# Antibody substitutions against ribosomal protein uL18

The target is bacterial large ribosomal subunit protein uL18: MIKRTDRKEGRSKRHRRVRVNVSGTSERPRLAVYRSLNHLYAQVIDDGASKTVAAASTVELKAKGNGMSEAAQVGKQIAAKAKAAGVNRVVFDRGGFLYHGRIKALADAAREAGLEF

The starting antibody Fv, numbered sequentially along each chain: VH: EVQLVQSGAEVKKPGSSVKVSCKASGYTITGYGIHWVRQAPGQGLEWIGEIAAHINFTKYNQKFKDRATLTVDKSTSTAYMELSSLRSEDTAVYYCARMDEDNDEDTIAVWGQGTLVTVSS VL: DIQMTQSPSSVSASVGDRVTITCKASQSISDDLAWYQQKPGKSPKLLIYKVGNLASGVPSRFSDSGSGTDFTLTISSLQPEDFATYFCQQFYSDPLTFGGGTKVEIK

Modelled complex:
């Protein structure tokens, strides 16, 4: 099995395009992730208001590593902060990163903590 | 197929500004971080900052924080670095680079070809 | 800021020689180090990251070691195409900082 997609076979190319143009609103903000060389960042963004509603990162957690456990901790924290700001539903924006590894661990933990997407 | 193509060399006077472009092809620029690094003639590399437009993230080396501005035009997949109040010591080759991993198993490092900015009277 | 100090600043060696370049960080950076090769007139090219991880397409004659503050890059058998300047770079903390470079010249 070479690759899973959400749609027809041509969706692999559109899968990349979807990552380019994800946008959020105040009612359903965008949960965006960015993986730098040594850290993982998550933000909940209201694109309509051009405001970051919540943010969490391995830097903020003072994480000793940048693996799957640390990604899950970021996911739990961003979900808790989003809910504290009155956000229960988001649109997930993984950027150019595959839905795999640390990105998936973050997303799964955020869902487990009650964030809908 | 991933490439970063930069704008051409520029000659500037002290006190002016320069804006260097970095066009991404073969991938979507908004999905990754872009770093800016410079190299003065015969010198080492100096990090200017990093931008990840999809999360409204910018980070600057404090040395440049008041003079450098990083932006991305999502519609053209082009990143920009603007440096103001130029001085002769700003003469350098300016690089854009994607240093981020493409996935958890590999690092794909892509550097632009460089843009020479010469600041002289 | 974390200073990265490279030595030597240059080395002149023959094809087939073993070349060792050192990089010292002003404080511990764990293993958050990258090595780059830069040929004249070209942009840098990643060789090794996070100690021991060769970038795609990098020959096995390149290796590195170290942890904390002291790191080495080794070219086990120098080839003519290895004429270049080599830089280390820490990515442990901001700002990202580079060593001053080591120019490798082929006799």
């Amino acid at each position: 099995m070479i690759k899973r997609t959400d749609r027809k076979e041509g969706r692999s190319k559109r899968h990349r395009r979807v990552r380019v143009n994800v946008s959020g609103t105040s009612e359903r903000p965008r949960l965006a992730v960015y993986r730098s060389l040594n850290h993982l960042y998550a933000q909940v963004i209201d694109d309509g208001a051009s405001k970051t509603v919540a943010a969490a990162s391995t830097v903020e957690l003072k994480a000793k590593g940048n693996g799957m456990s640390e990604a899950a901790q970021v996911g739990k924290q961003i979900a808790a902060k989003a809910k504290a700001a009155g956000v229960n539903r988001v649109v997930f924006d993984r950027g150019g990163f595959l839905y795999h590894g640390r990105i998936k661990a973050l997303a799964d933990a955020a869902r487990e903590a009650g964030l809908e997407f | 197929e991933v490439q970063l193509v930069q704008s051409g060399a520029e000659v500037k006077k002290p006190g002016s500004s320069v804006k260097v472009s970095c066009k991404a092809s073969g991938y979507t620029i908004t999905g990754y971080g872009i770093h800016w690094v410079r190299q003065a003639p015969g010198q080492g590399l100096e990090w200017i900052g990093e931008i990840a437009a999809h999360i409204n993230f910018t980070k600057y080396n404090q040395k440049f924080k008041d003079r450098a501005t990083l932006t991305v035009d999502k519609s053209t997949s082009t990143a920009y670095m603007e440096l103001s109040s130029l001085r002769s010591e700003d003469t350098a080759v300016y690089y854009c680079a994607r240093m981020d991993e493409d996935n958890d198993e590999d690092t794909i490092a892509v550097w632009g070809q460089g843009t020479l900015v010469t600041v002289s009277s | 800021d974390i200073q990265m100090t490279q030595s030597p600043s240059s080395v002149s060696a023959s094809v087939g020689d073993r070349v060792t370049i050192t990089c010292k960080a002003s404080q511990s950076i764990s293993d958050d180090l990258a090595w780059y090769q830069q040929k004249p007139g070209k942009s840098p090219k990643l060789l090794i990251y996070k100690v021991g991880n060769l970038a795609s397409g990098v020959p096995s004659r390149f290796s590195d070691s170290g942890s904390g503050t002291d790191f080495t890059l080794t070219i086990s058998s120098l080839q003519p195409e290895d004429f270049a300047t080599y830089f280390c770079q820490q990515f442990y903390s901001d700002p990202l900082t580079f060593g001053g470079g080591t120019k490798v010249e082929i006799k």

All structures and outcomes here are computed, with each verdict resting on the score of a predicted interface and none on an experiment.

## CDR-H2 and CDR-H3

Q: What does heavy F57L do in CDR-H2?

A: It makes no clear difference to the prediction, so the starting design remains the current lead. Heavy Leu57 rests against target Tyr34 and Tyr41 as the phenylalanine does, suggesting that this contact does not need an aromatic ring.

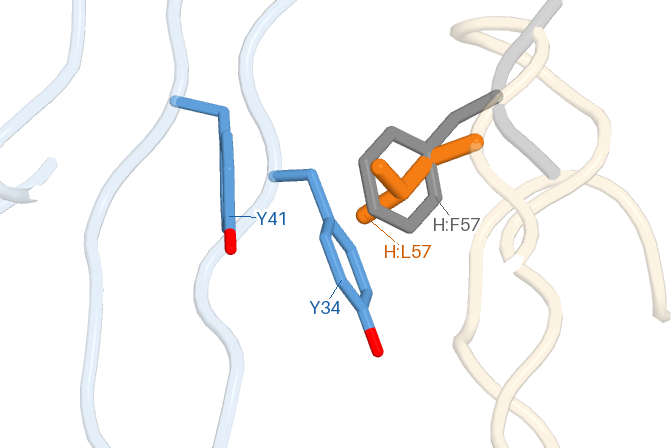
Heavy F57L beside target Tyr34 and Tyr41, with the old side chain gray, the new one orange and target residues blue. These views use one predicted model apiece and draw its polar contacts as dashes; a bond that most other predictions lack is treated as absent in the text.

Q: How does heavy N103E fare in CDR-H3?

A: It comes out level and is not kept. Heavy Glu103 retains a backbone hydrogen bond to target Arg35, adds one to Arg102 and meets His100 and Gly101. However, the pose shifts and heavy Asp104 loses its salt bridges to those arginines, so gains and losses may cancel.

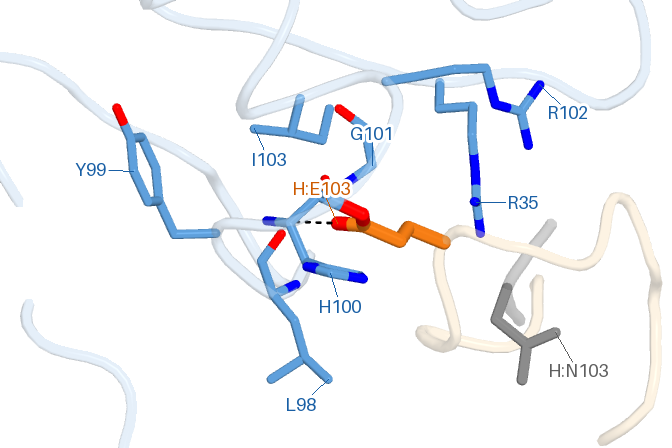
Heavy N103E near target Arg35, His100, Gly101 and Arg102.

Q: What happens when heavy H54N in CDR-H2 joins heavy D100E in CDR-H3?

A: The mutant is predicted to bind more tightly and becomes the current lead. Heavy Asn54 preserves the histidine's hydrogen bonds to target Arg30 and the Val33 backbone, but gives up packing against Tyr34. Heavy Asp100 only grazes target Arg35, and its replacement has no steady partner.

The pose shifts, bringing heavy His35 against target Leu37, heavy Ile55 against target Ile45, and the heavy Asn56 backbone into a hydrogen bond with target Gln43. This new seating may explain the gain, though neither substitution can be credited alone.

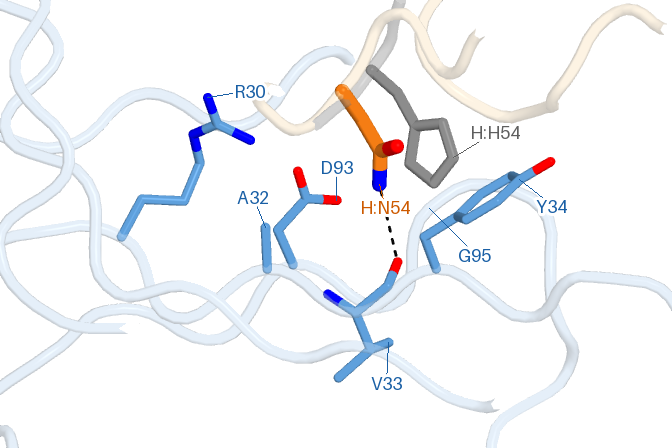
Heavy H54N near target Arg30, Val33 and Tyr34.

Q: What is the effect of heavy I55Q in CDR-H2?

A: It is expected to hurt badly and is dropped. Heavy Ile55 nestles among target Ala32, Tyr34, Tyr41, Gln43 and Ile45, all on strands. With glutamine, the antibody cannot be placed reliably. A polar amide is probably a poor substitute for a branched hydrocarbon on this largely hydrophobic patch.

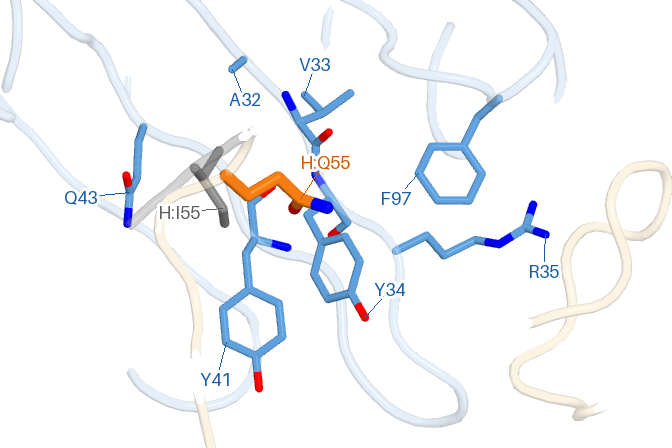
Heavy I55Q laid onto the earlier pose, near target Ala32, Tyr34, Tyr41 and Gln43.

## CDR-H3 and CDR-L3

Q: How does heavy E101R with light F91I compare?

A: The prediction is essentially unchanged, and the current lead stays. Heavy Glu101 skims target Arg19 and Gly96, while the arginine, in a shifted pose, skims Leu37. Light position 91 trades packing against target Leu37 for a backbone hydrogen bond to Asn38, perhaps an even exchange.

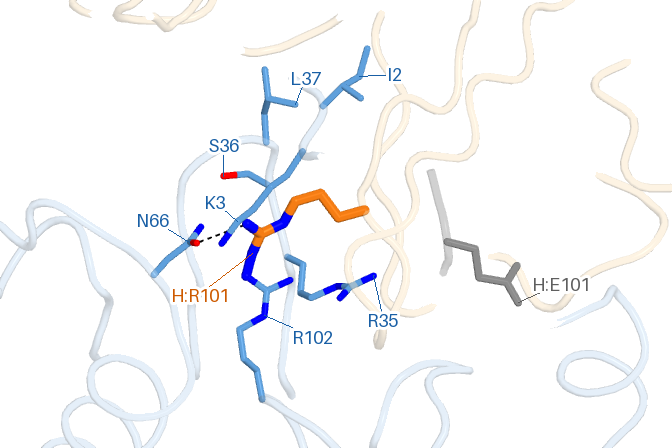
Heavy E101R near target Arg35, Leu37 and Arg102, with the old binder laid onto the new pose.

Q: What about heavy M99Q with light Y92K?

A: This pair is predicted to stabilize the complex and is carried forward. Like methionine, heavy Gln99 lies against target Ser36 and Leu37, but its amide also hydrogen-bonds to Tyr34 and the Arg35 backbone. Light position 92 stays peripheral, brushing target Asn38 and now Lys64. The new hydrogen bonds are a plausible cause, although neither substitution is tested alone.

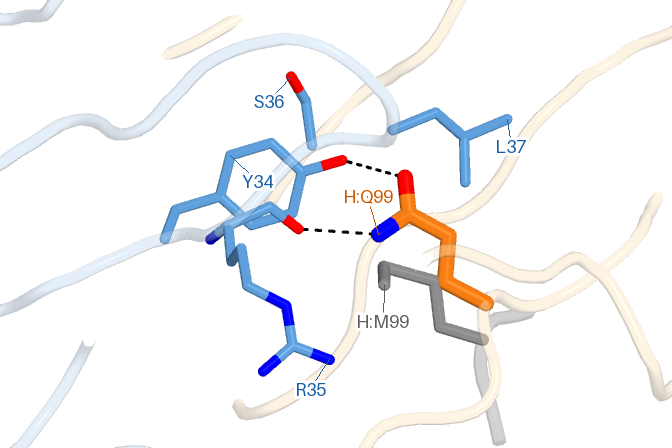
Heavy M99Q beside target Tyr34, Arg35, Ser36 and Leu37.

## Around target Tyr34

Q: What follows from heavy G33A in CDR-H1 and heavy E50M in CDR-H2?

A: The mutant comes out far behind in the prediction and is discarded. In the current lead, heavy Gly33 sits at the edge of target Tyr34, to which heavy Glu50 hydrogen-bonds. The mutant has no dependable pose. Methionine cannot replace the carboxylate's bond and alanine may crowd the site, so either could be responsible.

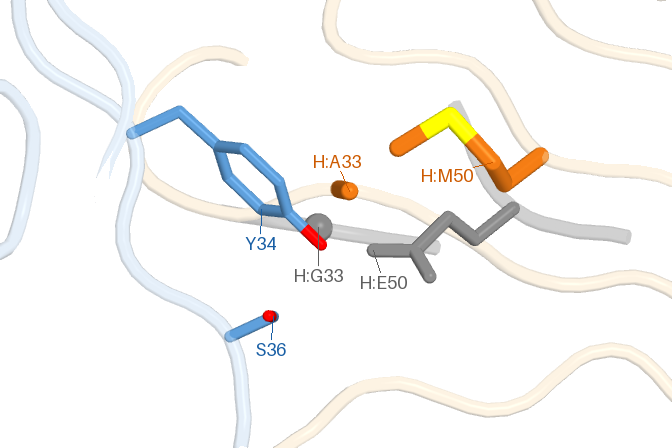
Heavy E50M and G33A near target Tyr34 and Ser36.

Q: How do heavy I55N and K59N fare together in CDR-H2?

A: They are predicted to bind far more weakly and are not kept. No trustworthy pose emerges. Heavy Lys59 has only glancing contact with target Asn38 and Tyr41, whereas heavy Ile55 fits against target Ala32, Tyr34, Gln43 and Ile45. Given I55Q, losing that hydrophobic side chain is the likelier cause.

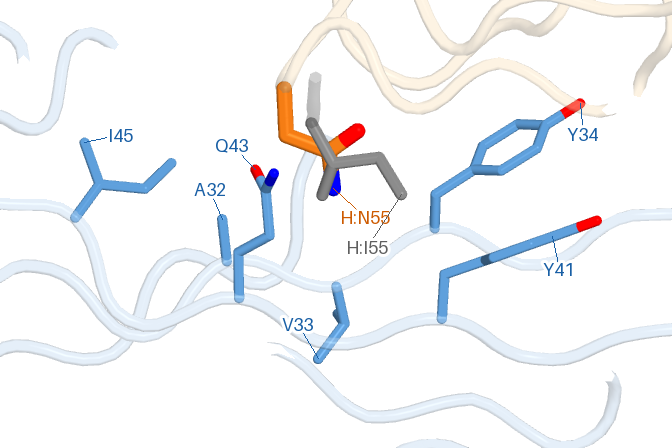
Heavy I55N near target Ala32, Tyr34, Gln43 and Ile45.

## CDR-H3 and neighboring loops

Q: What does heavy N103H change?

A: The score hardly moves, so asparagine stays. Heavy Asn103 lightly touches target Leu98 and His100, and histidine settles more fully against Leu98. Together with N103E, this suggests a tolerant position.

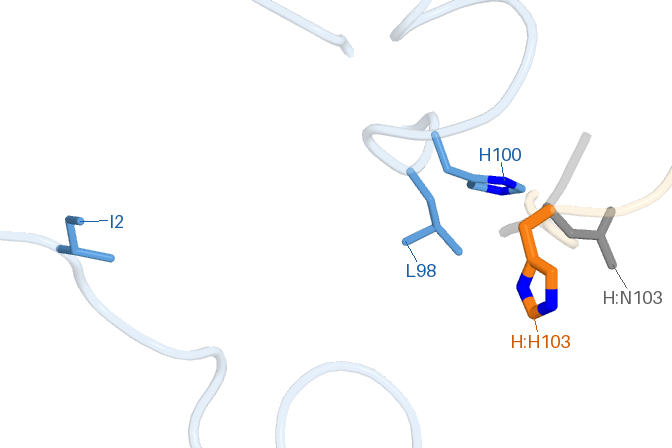
Heavy N103H beside target Leu98 and His100.

Q: What is the result of heavy Q99I with heavy D104Q?

A: The mutant ties with the current lead in the prediction and is set aside. Heavy Ile99 still contacts target Ser36 and Leu37 but lacks glutamine's hydrogen bonds. Heavy Gln104 gives up aspartate's salt bridges to target Arg35 and Arg102 and leans on His100. The pose shifts, and light Lys92 gains a backbone hydrogen bond to target Asn38. The contacts do not explain why the losses cost so little.

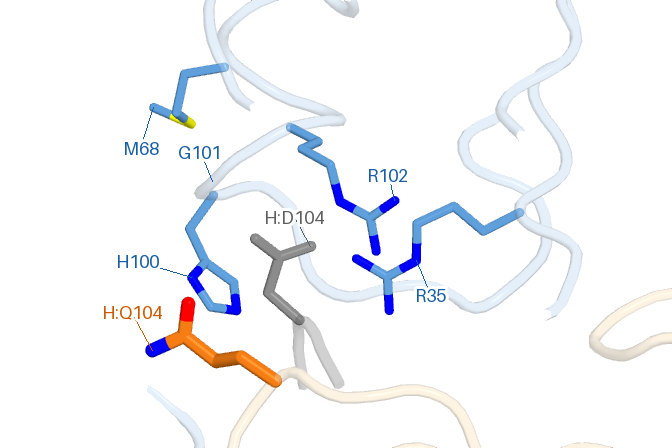
Heavy D104Q near target Arg35, His100 and Arg102.

Q: How does heavy E50W in CDR-H2 combine with heavy E105W in CDR-H3?

A: The pair is predicted to destabilize the complex severely and is dropped. Heavy Glu50 hydrogen-bonds to target Tyr34, while heavy Glu105 only just reaches target Arg35 and Arg102. The mutant's placement is too uncertain to interpret, but added bulk or lost negative charge could matter at either site.

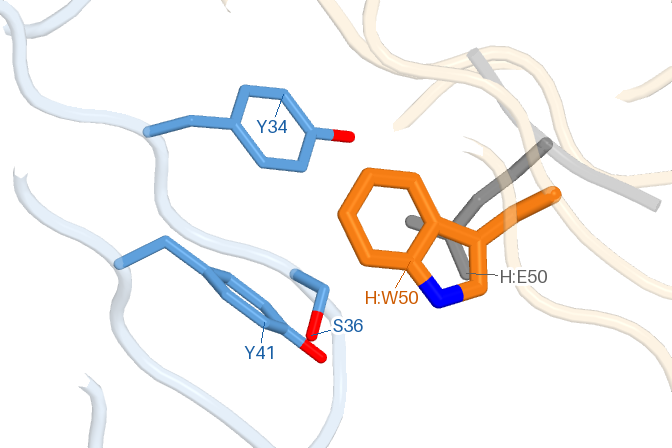
Heavy E50W near target Tyr34, Ser36 and Tyr41.

Q: What does light F91Y do in CDR-L3?

A: It is superior by the score and joins the current lead. Both rings lie against target Leu37, a hydrophobic loop residue. The added hydroxyl has no evident target partner, so the contacts leave this gain unexplained.

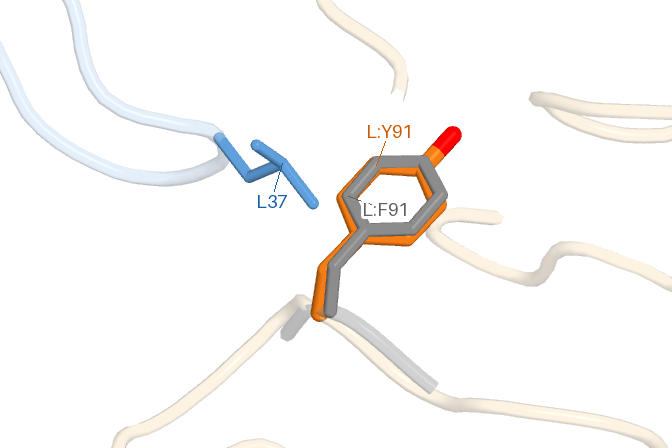
Light F91Y beside target Leu37.

## CDR-H1 and the other heavy loops

Q: What happens with heavy G33V in CDR-H1 and heavy N56Y in CDR-H2?

A: The combination is expected to hurt and is not adopted. Heavy Tyr56 keeps the backbone hydrogen bond to target Gln43 and adds packing with Ile45 and Ser50. Heavy Val33 presses on target Tyr34, which glycine only grazes. Meanwhile, heavy Gln99 loses its hold on that tyrosine and heavy Tyr32 leaves target Phe97. Valine may be making its contact at its neighbors' expense.

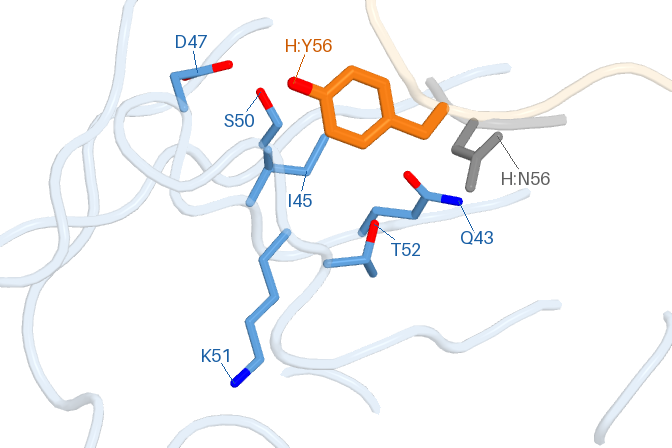
Heavy N56Y near target Gln43, Ile45 and Ser50.

Q: How does heavy D106V fare in CDR-H3?

A: It comes out ahead in the prediction and becomes the current lead. Heavy Asp106 touches target Arg35 and Leu37 and forms salt bridges with Arg35 and Arg102. Valine forfeits those bridges but lies along target Arg35, Ser36 and Leu37. Heavy Glu101 also gains packing and a hydrogen bond with target Leu98. A compact nonpolar side chain may fit better here, with nearby acidic residues still available to the arginines.

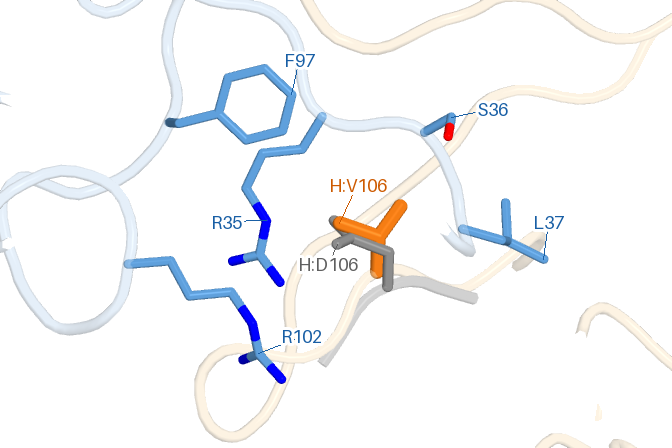
Heavy D106V beside target Arg35, Ser36, Leu37 and Arg102.

Q: What comes of heavy G31Y in CDR-H1 with heavy I108V in CDR-H3?

A: The predicted effect is neutral, and neither is retained. Heavy Tyr31 covers target Gly95 and Gly96, and its backbone hydrogen bond moves from the former to the latter. Heavy Val108 touches target Leu37 as isoleucine does. The main interactions appear to survive both changes.

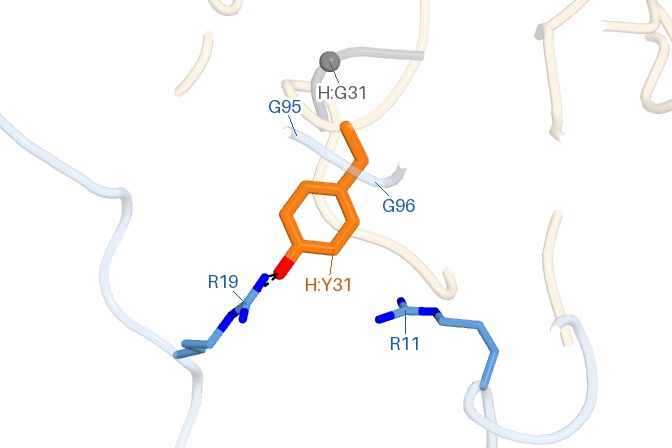
Heavy G31Y near target Gly95 and Gly96, with the old binder laid onto the new pose.

Q: What about heavy G33N with heavy E101R?

A: This mutant is far inferior by the score and is discarded. It yields no reliable pose. In the current lead, heavy Glu101 forms a salt bridge with target Arg35 and hydrogen bonds with His100 and the Leu98 backbone. Arginine, tolerated earlier when this position was hardly engaged, could now be repelled. Asparagine in place of heavy Gly33 may also crowd target Tyr34.

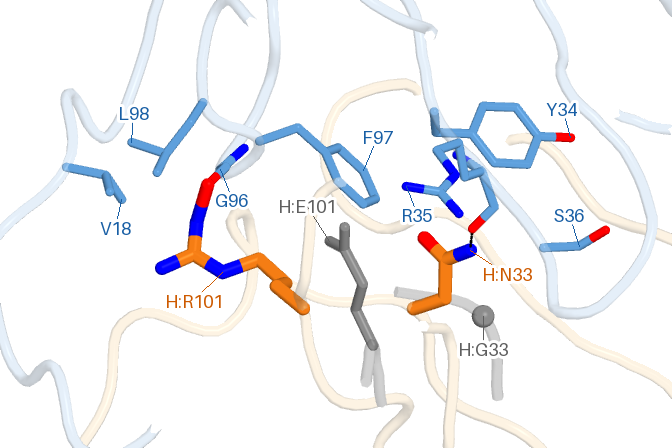
Heavy E101R and G33N near target Tyr34, Arg35 and Leu98.

Q: What does heavy G33V do alone?

A: It is predicted to bind much more weakly, so glycine stays. Valine again presses on target Tyr34. The pose shifts, and heavy Tyr32 loses both its hydrogen bond to the target Gly96 backbone and its packing with Phe97. Every mutant that replaces heavy Gly33 falls behind, suggesting that the loop needs glycine's small size or flexibility to seat well.

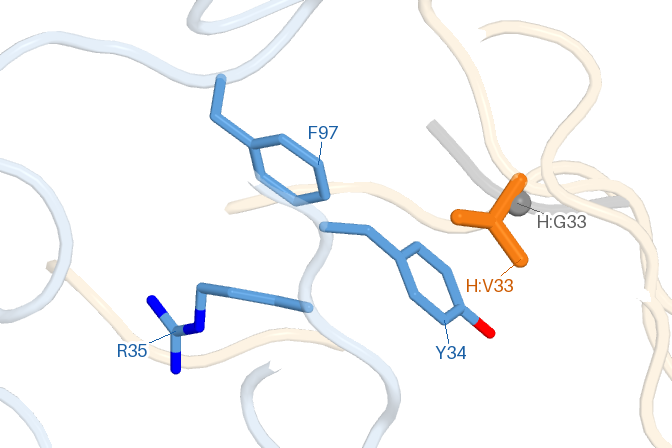
Heavy G33V near target Tyr34, Arg35 and Phe97, with the old binder laid onto the new pose.

## The whole interface

The best design carries heavy H54N, M99Q, D100E and D106V with light F91Y and Y92K. It comes out far ahead of the start in the prediction, and its interface is modelled with confidence.

Its sequence is: VH: EVQLVQSGAEVKKPGSSVKVSCKASGYTITGYGIHWVRQAPGQGLEWIGEIAANINFTKYNQKFKDRATLTVDKSTSTAYMELSSLRSEDTAVYYCARQEEDNDEVTIAVWGQGTLVTVSS VL: DIQMTQSPSSVSASVGDRVTITCKASQSISDDLAWYQQKPGKSPKLLIYKVGNLASGVPSRFSDSGSGTDFTLTISSLQPEDFATYFCQQYKSDPLTFGGGTKVEIK

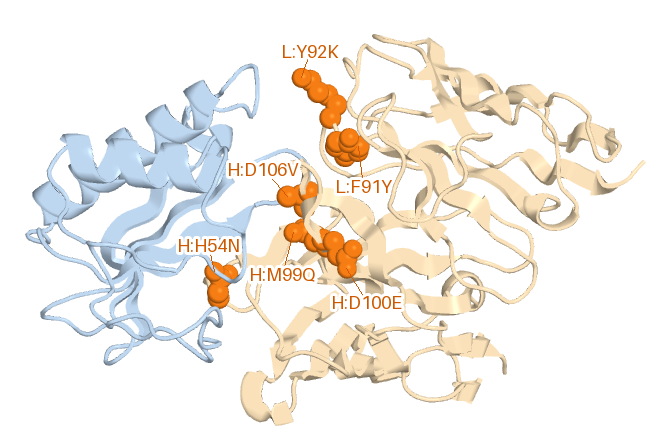
The final complex, with the target pale blue, the binder pale orange and side chains that differ from the start as orange spheres.

On the target's strands, the predictions favor hydrophobic packing around Tyr34, supplied by heavy Ile55 and by phenylalanine or leucine at heavy position 57. Heavy Glu50, Asn54 and Gln99 add hydrogen bonds around this patch, although those of Gln99 may be dispensable.

At target Leu37, they favor light Tyr91 and compact nonpolar side chains at heavy positions 106 and 108. Target Arg35 and Arg102 are met by acidic heavy Glu101, Asp104 and Glu105, though not every salt bridge to them appears necessary.

The predictions most clearly disfavor a polar amide at heavy position 55 and a side chain in place of heavy Gly33. Replacing heavy Glu50 with a large hydrophobic residue also looks risky, though that evidence comes only from paired substitutions.